The site on the rRNA maturation RNase YbeY from Roseococcus posed a problem of mixed chemistry: a binder had to satisfy the backbone amides and carbonyls of an exposed strand while covering a neighboring surface where hydrophobic and charged side chains lay close together. All structures and binding effects described here were computed, and none was tested by experiment.

Target sequence: MPRAEALARRAVEAALADQGATGHLTLLLTDDAEIRRLNGGFRGKEKATNVLSFPAPYGSLTLGDLALSLGVVRREAESEGRRLSAHYAHLIVHGVLHLLGHDHLVAGDAVVMERAEARIMHRLGLPNPWRTRWIDGGVVV

Starting binder sequence: QENVRVIIFESMKAAKRAIRKLLGEDDEDDDDETAQSLYSRLSKKSGGKPSREANEIIRLLVIAEGLKAGLDQEEIRARMAALFSQ

The starting minibinder paired its strand with target Leu25, Leu27 and Leu29, and laid its third and fourth helices across the region around target Phe54 and Asp65. Each round introduced swaps into the template, the best design so far, and was judged against it.

Round 1 combined F9Y and I76K. Binder Phe9 had formed a backbone hydrogen bond with target Leu29, and Ile76, in the fourth helix, had rested against target Phe54. The variant was predicted to bind far worse. No reliable binding arrangement emerged, so the cause was uncertain, although both swaps put polar groups at hydrophobic positions.

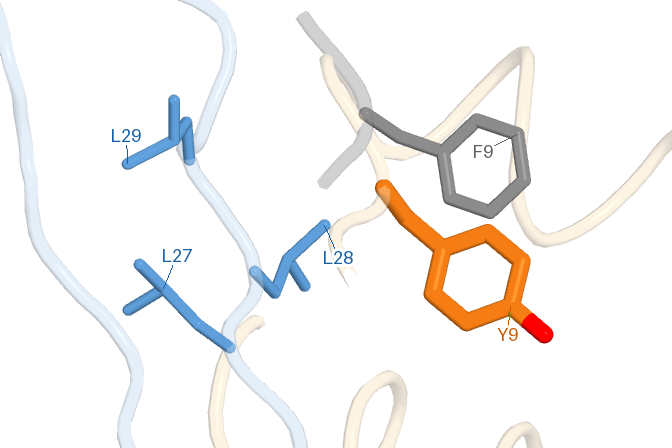
F9Y near target Leu27, Leu28 and Leu29, with the old side chain in gray, the new one in orange and target residues in blue. Dashes in these pictures mark polar contacts in a single prediction; a bond that most other predictions lack is treated as absent in the text.

Round 2 made N3Q, F9G and I76E. Binder Asn3, in the loop before the strand, had only grazed target Thr22, Gly23 and His24, while Phe9 and Ile76 had engaged Leu29 and Phe54 as before. Predicted binding was far weaker, and the binder again could not be placed with confidence. Glycine may have loosened the strand, and a carboxylate may have suited Phe54 poorly.

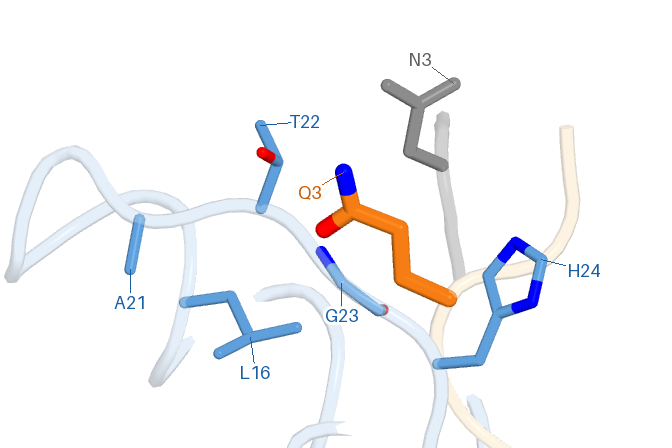
N3Q, with the variant laid onto the earlier design's pose, near target Leu16, Ala21, Thr22, Gly23 and His24.

Round 3 paired R5P with S11A. Binder Arg5 had hydrogen-bonded through its backbone to target Leu25, and loop residue Ser11 had brushed target Thr30 and Asp32. The design ranked far lower and yielded no dependable complex. Proline was the likelier cause, since it lacks the amide hydrogen used in strand pairing.

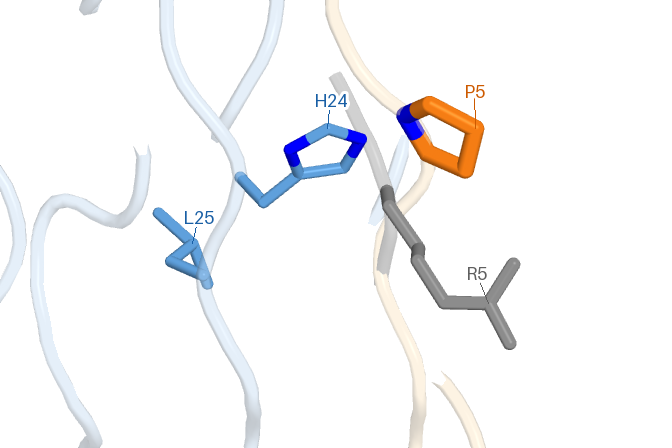
R5P beside target His24 and Leu25.

Round 4 introduced I7A, I76F and M80R. Binder Ile7 had paired with the backbone of target Leu27, and Ile76 and Met80 had both leaned on target Phe54. The variant was predicted to bind worse. Ala7 paired with Leu25 as well as Leu27, Phe76 stayed on Phe54, and Arg80 instead bonded to target Pro55 and Asp65. Hydrogen bonds from binder Met12 to target Asp32 and binder Gln73 to target Ser53 disappeared. The new polar contacts perhaps failed to repay these losses and the removal of methionine from the aromatic ring.

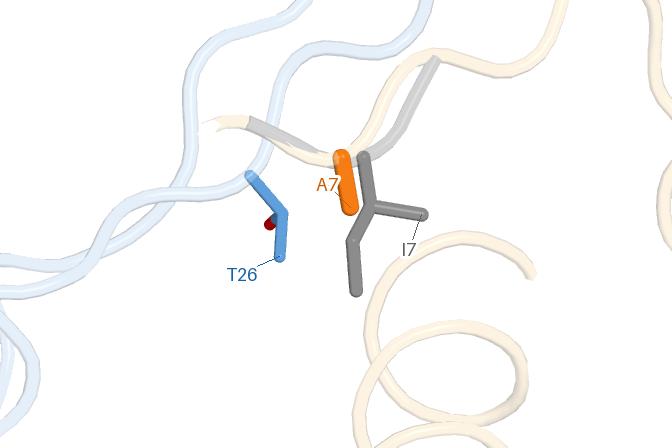
I7A beside target Thr26.

Round 5 tested Q1N and I76V. Binder Gln1 had made no lasting target contact, whereas Ile76 had touched target Phe54. Predicted binding was essentially unchanged. Asn1 remained free and Val76 still reached the ring, suggesting that a smaller aliphatic side chain sufficed.

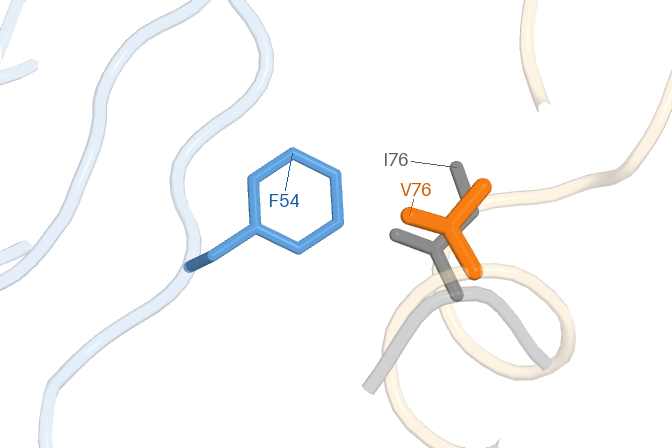
I76V beside target Phe54.

Round 6 applied E10L and K68R. Binder Glu10, just past the strand, had made a backbone hydrogen bond with target Asp31, and Lys68, in the third helix, a salt bridge with target Glu34. The design ranked about level with the template. Leu10 lay against target Leu29 and bonded through its backbone to Thr30, and Arg68 preserved the salt bridge. The bond from binder Met12 to target Asp32 was lost, so gains and losses may have canceled.

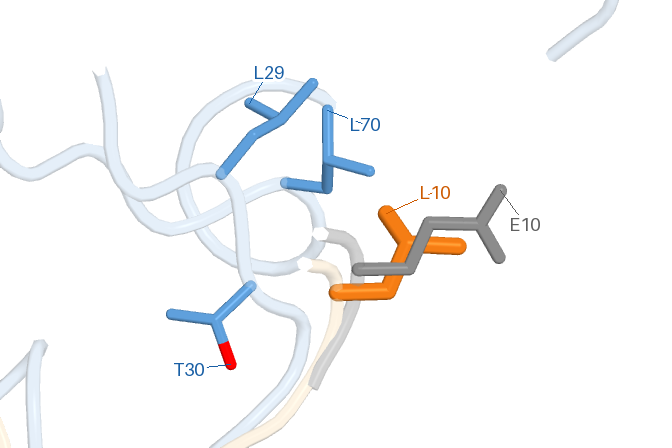
E10L near target Leu29, Thr30 and Leu70.

Round 7 brought V4Y and R59H. Binder Val4, in the strand, had nestled against target Val12 and Glu13, and Arg59, in the third helix, had formed a salt bridge with target Asp65. Predicted binding was weaker. Tyr4 hydrogen-bonded to Glu13 and touched target Leu16, while His59 kept a hydrogen bond to Asp65 without the salt bridge. A largely neutral histidine plausibly served that carboxylate less well, though the bulkier tyrosine could also have contributed.

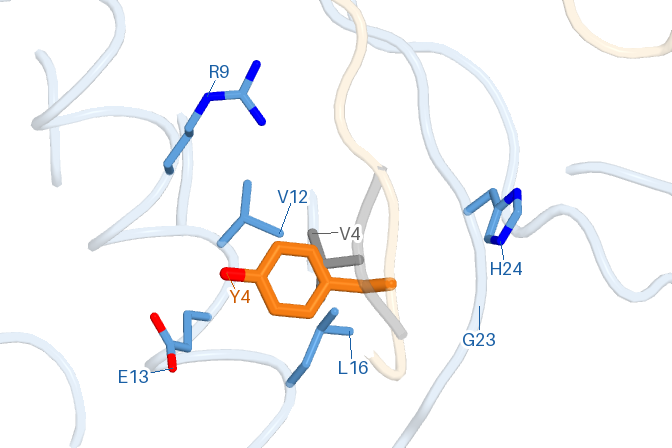
V4Y among target Arg9, Val12, Glu13, Leu16, Gly23 and His24.

Round 8 joined V6I to E10R. Binder Val6, in the strand, had contacted target Arg9 and Leu27, and Glu10 had bonded to the backbone of target Asp31. The variant was predicted to bind better and became the template. Ile6 kept a backbone hydrogen bond to Arg9 and now reached target Val12, while Arg10 lay on target Leu29. Strand pairing also extended, joining binder Arg5 to target Gly23 and binder Ile7 to target Leu25. The larger hydrophobe may have fitted the target helix better, and removing a negative charge near Asp31 may have helped, but neither swap was tested alone.

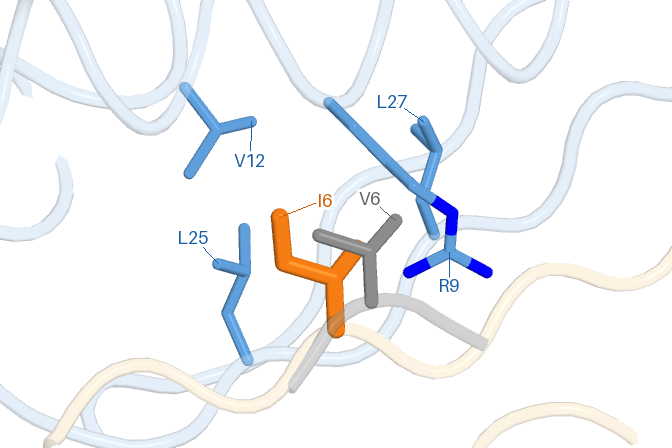
V6I among target Arg9, Val12, Leu25 and Leu27.

Round 9 comprised N3T, R10Q and L60M. Binder Asn3 had touched target Thr22 and paired with Gly23, Arg10 had rested on target Leu29, and Leu60, in the third helix, had covered target Thr26, Leu27 and Leu28. The ranking hardly moved. Thr3 reproduced the old contacts, Gln10 only skimmed the target, and Met60 exchanged Leu27 for Asp65. A positive charge at position 10 therefore seemed dispensable.

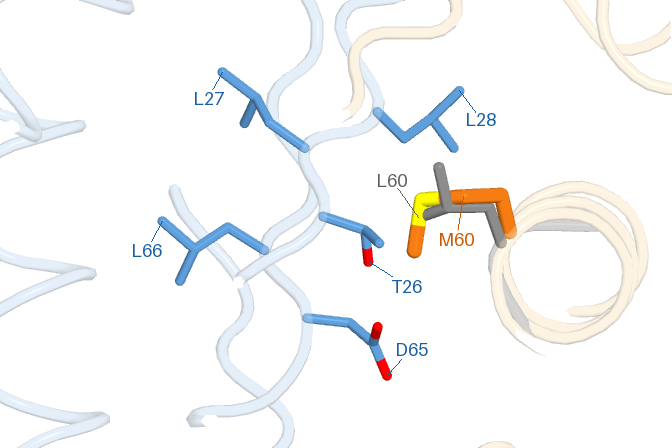
L60M near target Thr26, Leu27, Leu28, Asp65 and Leu66.

Round 10 made the single swap I7L. Binder Ile7 had paired with target Leu25 and Leu27 and lain against Thr26. Predicted binding was stronger, and Leu7 entered the template. It had the same partners, while binder Glu56 gained contact with target Thr62. Moving the side-chain branch away from the backbone may have eased the fit, although the contacts alone did not explain the gain.

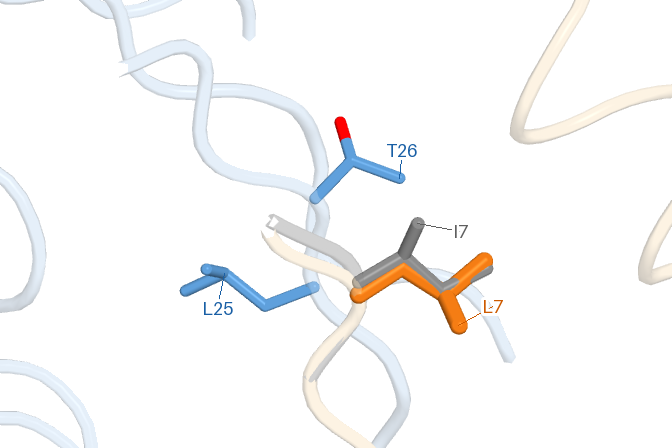
I7L beside target Leu25 and Thr26.

Round 11 combined I8R and R10F. Binder Ile8, in the strand, had sat among target Glu5, Arg9, Leu27 and Leu29, and Arg10 had also touched Leu29. The design ranked lower. The binder shifted, Arg8 retained only Leu29, and Phe10 bonded to the backbone of target Asp32. Binder Glu2 gained a salt bridge with target Arg9, but Asn3 and Val4 lost their earlier contacts. A long, charged side chain probably fitted poorly into the space that isoleucine had filled.

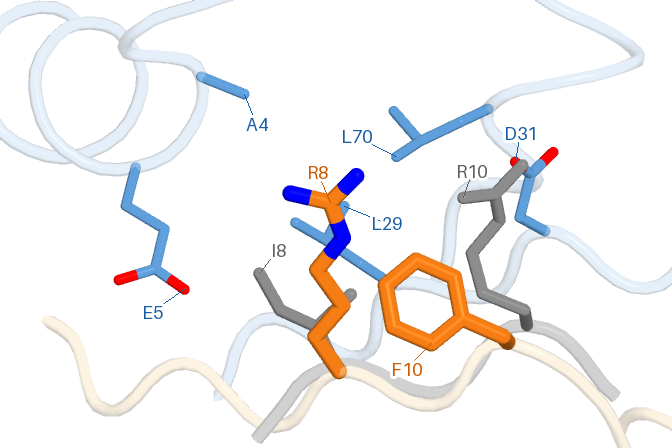
I8R and R10F, with the old binder laid onto the new pose, near target Ala4, Glu5, Leu29, Asp31 and Leu70.

Round 12 tested I8L and E56M. Binder Ile8 had occupied that same niche, and Glu56, in the third helix, had hydrogen-bonded to target His24 and Thr62 while touching Thr26. The variant was predicted to bind worse. Leu8 kept Glu5 and Leu27 but lost Arg9 and Leu29. Met56 lay across target His24, Leu25 and Thr26 without the hydrogen bonds, and binder Arg77 left target Phe54. Either the poorer fit at position 8 or the lost polar bonds could have been responsible.

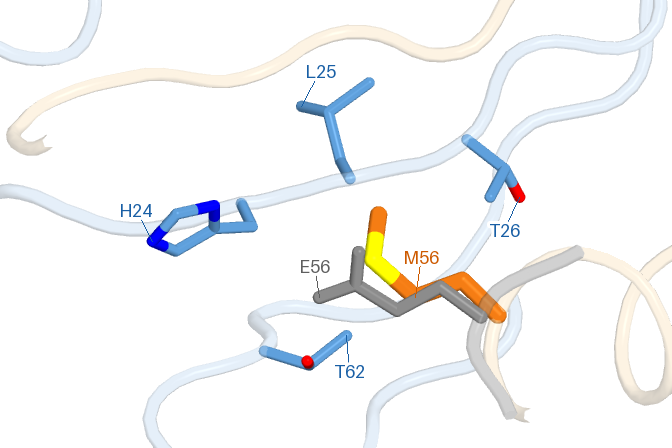
E56M near target His24, Leu25, Thr26 and Thr62.

Round 13 made K21R, in the binder's first helix, where Lys21 had no persistent target contact. Predicted binding stayed about the same. Arg21 likewise remained clear of the target, consistent with a conservative change outside the interface.

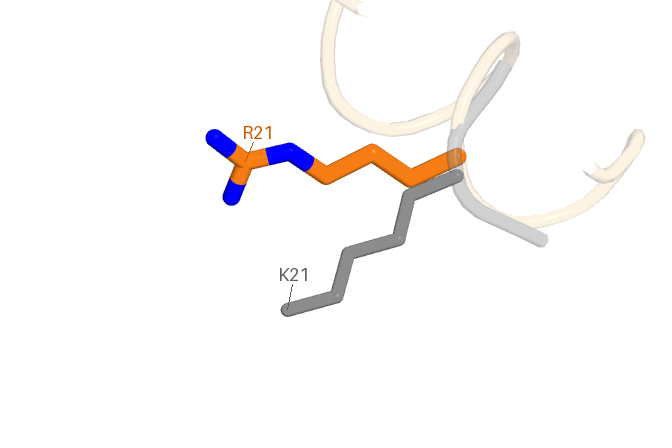
K21R, with no target residue close enough to be drawn.

Round 14 introduced V4I. Binder Val4 had by then settled against target Leu16. The design ranked alongside the template. Ile4 kept Leu16 and added target Thr22, a peripheral contact that apparently contributed little.

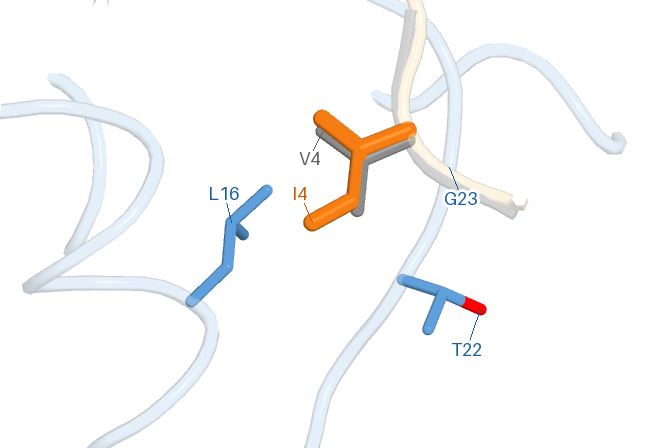
V4I near target Leu16, Thr22 and Gly23.

Round 15 applied R52E, E56M and R77Q. Binder Arg52, in the third helix, had touched target His24 and Leu61, Glu56 had bonded to His24 and Thr62, and Arg77, in the fourth helix, had leaned on target Phe54. The variant was predicted to bind better, and all three swaps were carried forward. Met56 again covered His24, Leu25 and Thr26, but Glu52 now supplied a hydrogen bond to Thr62. Gln77 stayed on Phe54 and bonded to the backbone of target Pro55. Glu52 may have taken over a polar role that went unfilled in round 12, although this design also retained Ile8, and no swap could be credited individually.

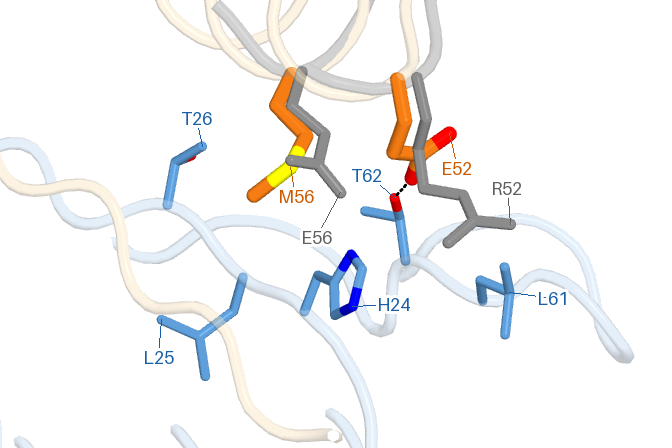
E56M and R52E near target His24, Leu25, Thr26, Leu61 and Thr62.

Round 16 paired K68E with L71I. Binder Lys68 had rested against target Glu34, and loop residue Leu71 had made no regular contact. There was little change in predicted binding. Glu68 scarcely met Glu34, and Ile71 just brushed target Leu38. Tolerance of the charge reversal suggested that this edge of the interface mattered little.

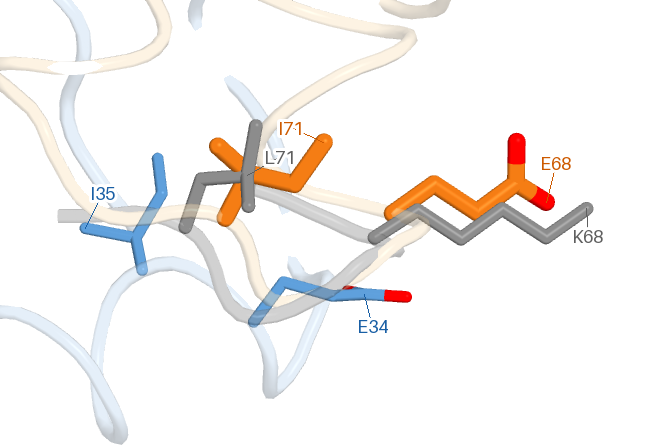
K68E and L71I near target Glu34 and Ile35.

Round 17 made R5E, M56S and K68G. Binder Arg5 had paired with target Gly23 and Leu25 and touched His24, Met56 had covered target His24 through Thr26, and Lys68 had met target Glu34. Predicted binding was far weaker. Glu5 kept the same contacts, but Ser56 only grazed Thr26, Gly68 left Glu34, and binder Arg59 lost its hold on target Phe54 and Ala56. Serine was probably too small to cover the strand, and glycine may have destabilized the helix, though the charge reversal at position 5 could not be excluded.

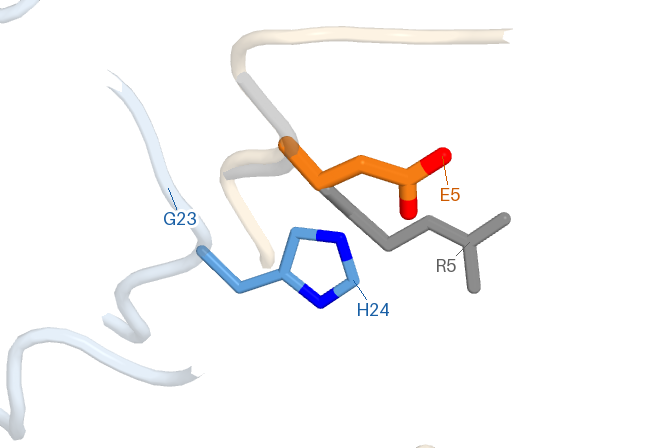
R5E beside target Gly23 and His24.

Round 18 combined L7F and I76K. Binder Leu7 had paired with target Leu25 and Leu27 and touched Thr26, and Ile76 had rested on target Phe54. The design ranked lower. Both new residues kept those partners, but binder Gln77 and Met80 lost contact with Phe54. Lysine, also present in round 1, may have disturbed the packing around the ring, or the larger Phe7 may have displaced the helices.

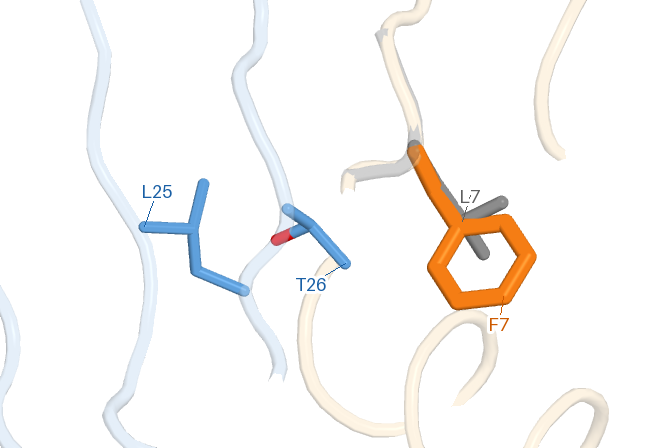
L7F beside target Leu25 and Thr26.

The best design was that of round 15, which carried V6I, I7L, E10R, R52E, E56M and R77Q. It ranked far higher than the starting binder, and its interface was modeled with confidence.

Final binder sequence: QENVRILIFRSMKAAKRAIRKLLGEDDEDDDDETAQSLYSRLSKKSGGKPSEEANMIIRLLVIAEGLKAGLDQEEIQARMAALFSQ

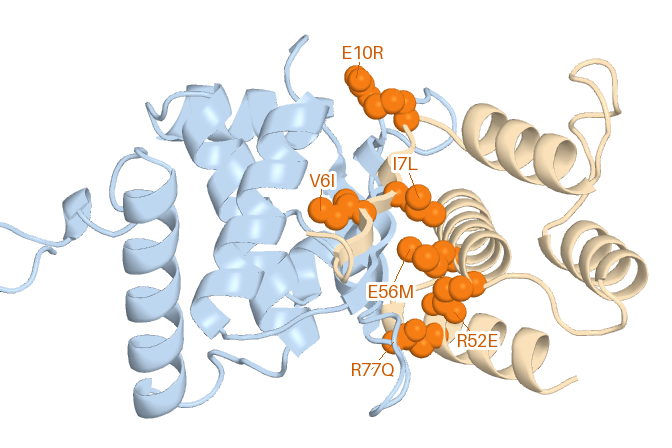
The whole final complex, with the target in pale blue, the binder in pale orange and side chains that differ from the start as orange spheres.

The predictions favored a binder whose positions 3, 5, 7 and 9 paired through the backbone with the target from Gly23 to Leu29. Along this strand they favored aliphatic side chains: valine or isoleucine at 4 against Leu16, isoleucine at 6 against Arg9 and Val12, leucine at 7 over Thr26, and isoleucine at 8 against Leu27 and Leu29. In the binder's third helix, the preferred arrangement had Glu52 bonded to target Thr62, Met56 and leucine or methionine at 60 covering the target strand, and Arg59 paired with target Asp65. Target Phe54 was best surrounded by binder Ile63, Gln73, isoleucine or valine at 76, Gln77 and Met80, with the glutamines also bonding to the nearby target backbone. Binder positions 1, 10, 21, 68 and 71 tolerated some variation.

The changes to avoid, all seen only in combination with others, were proline or glycine in the binder strand, replacement of Ile8 or Phe9, aromatic residues at 4 or 7, a small residue at 7 or 56, loss of the positive charge at 59, and charged residues at 76 or 80 beside target Phe54.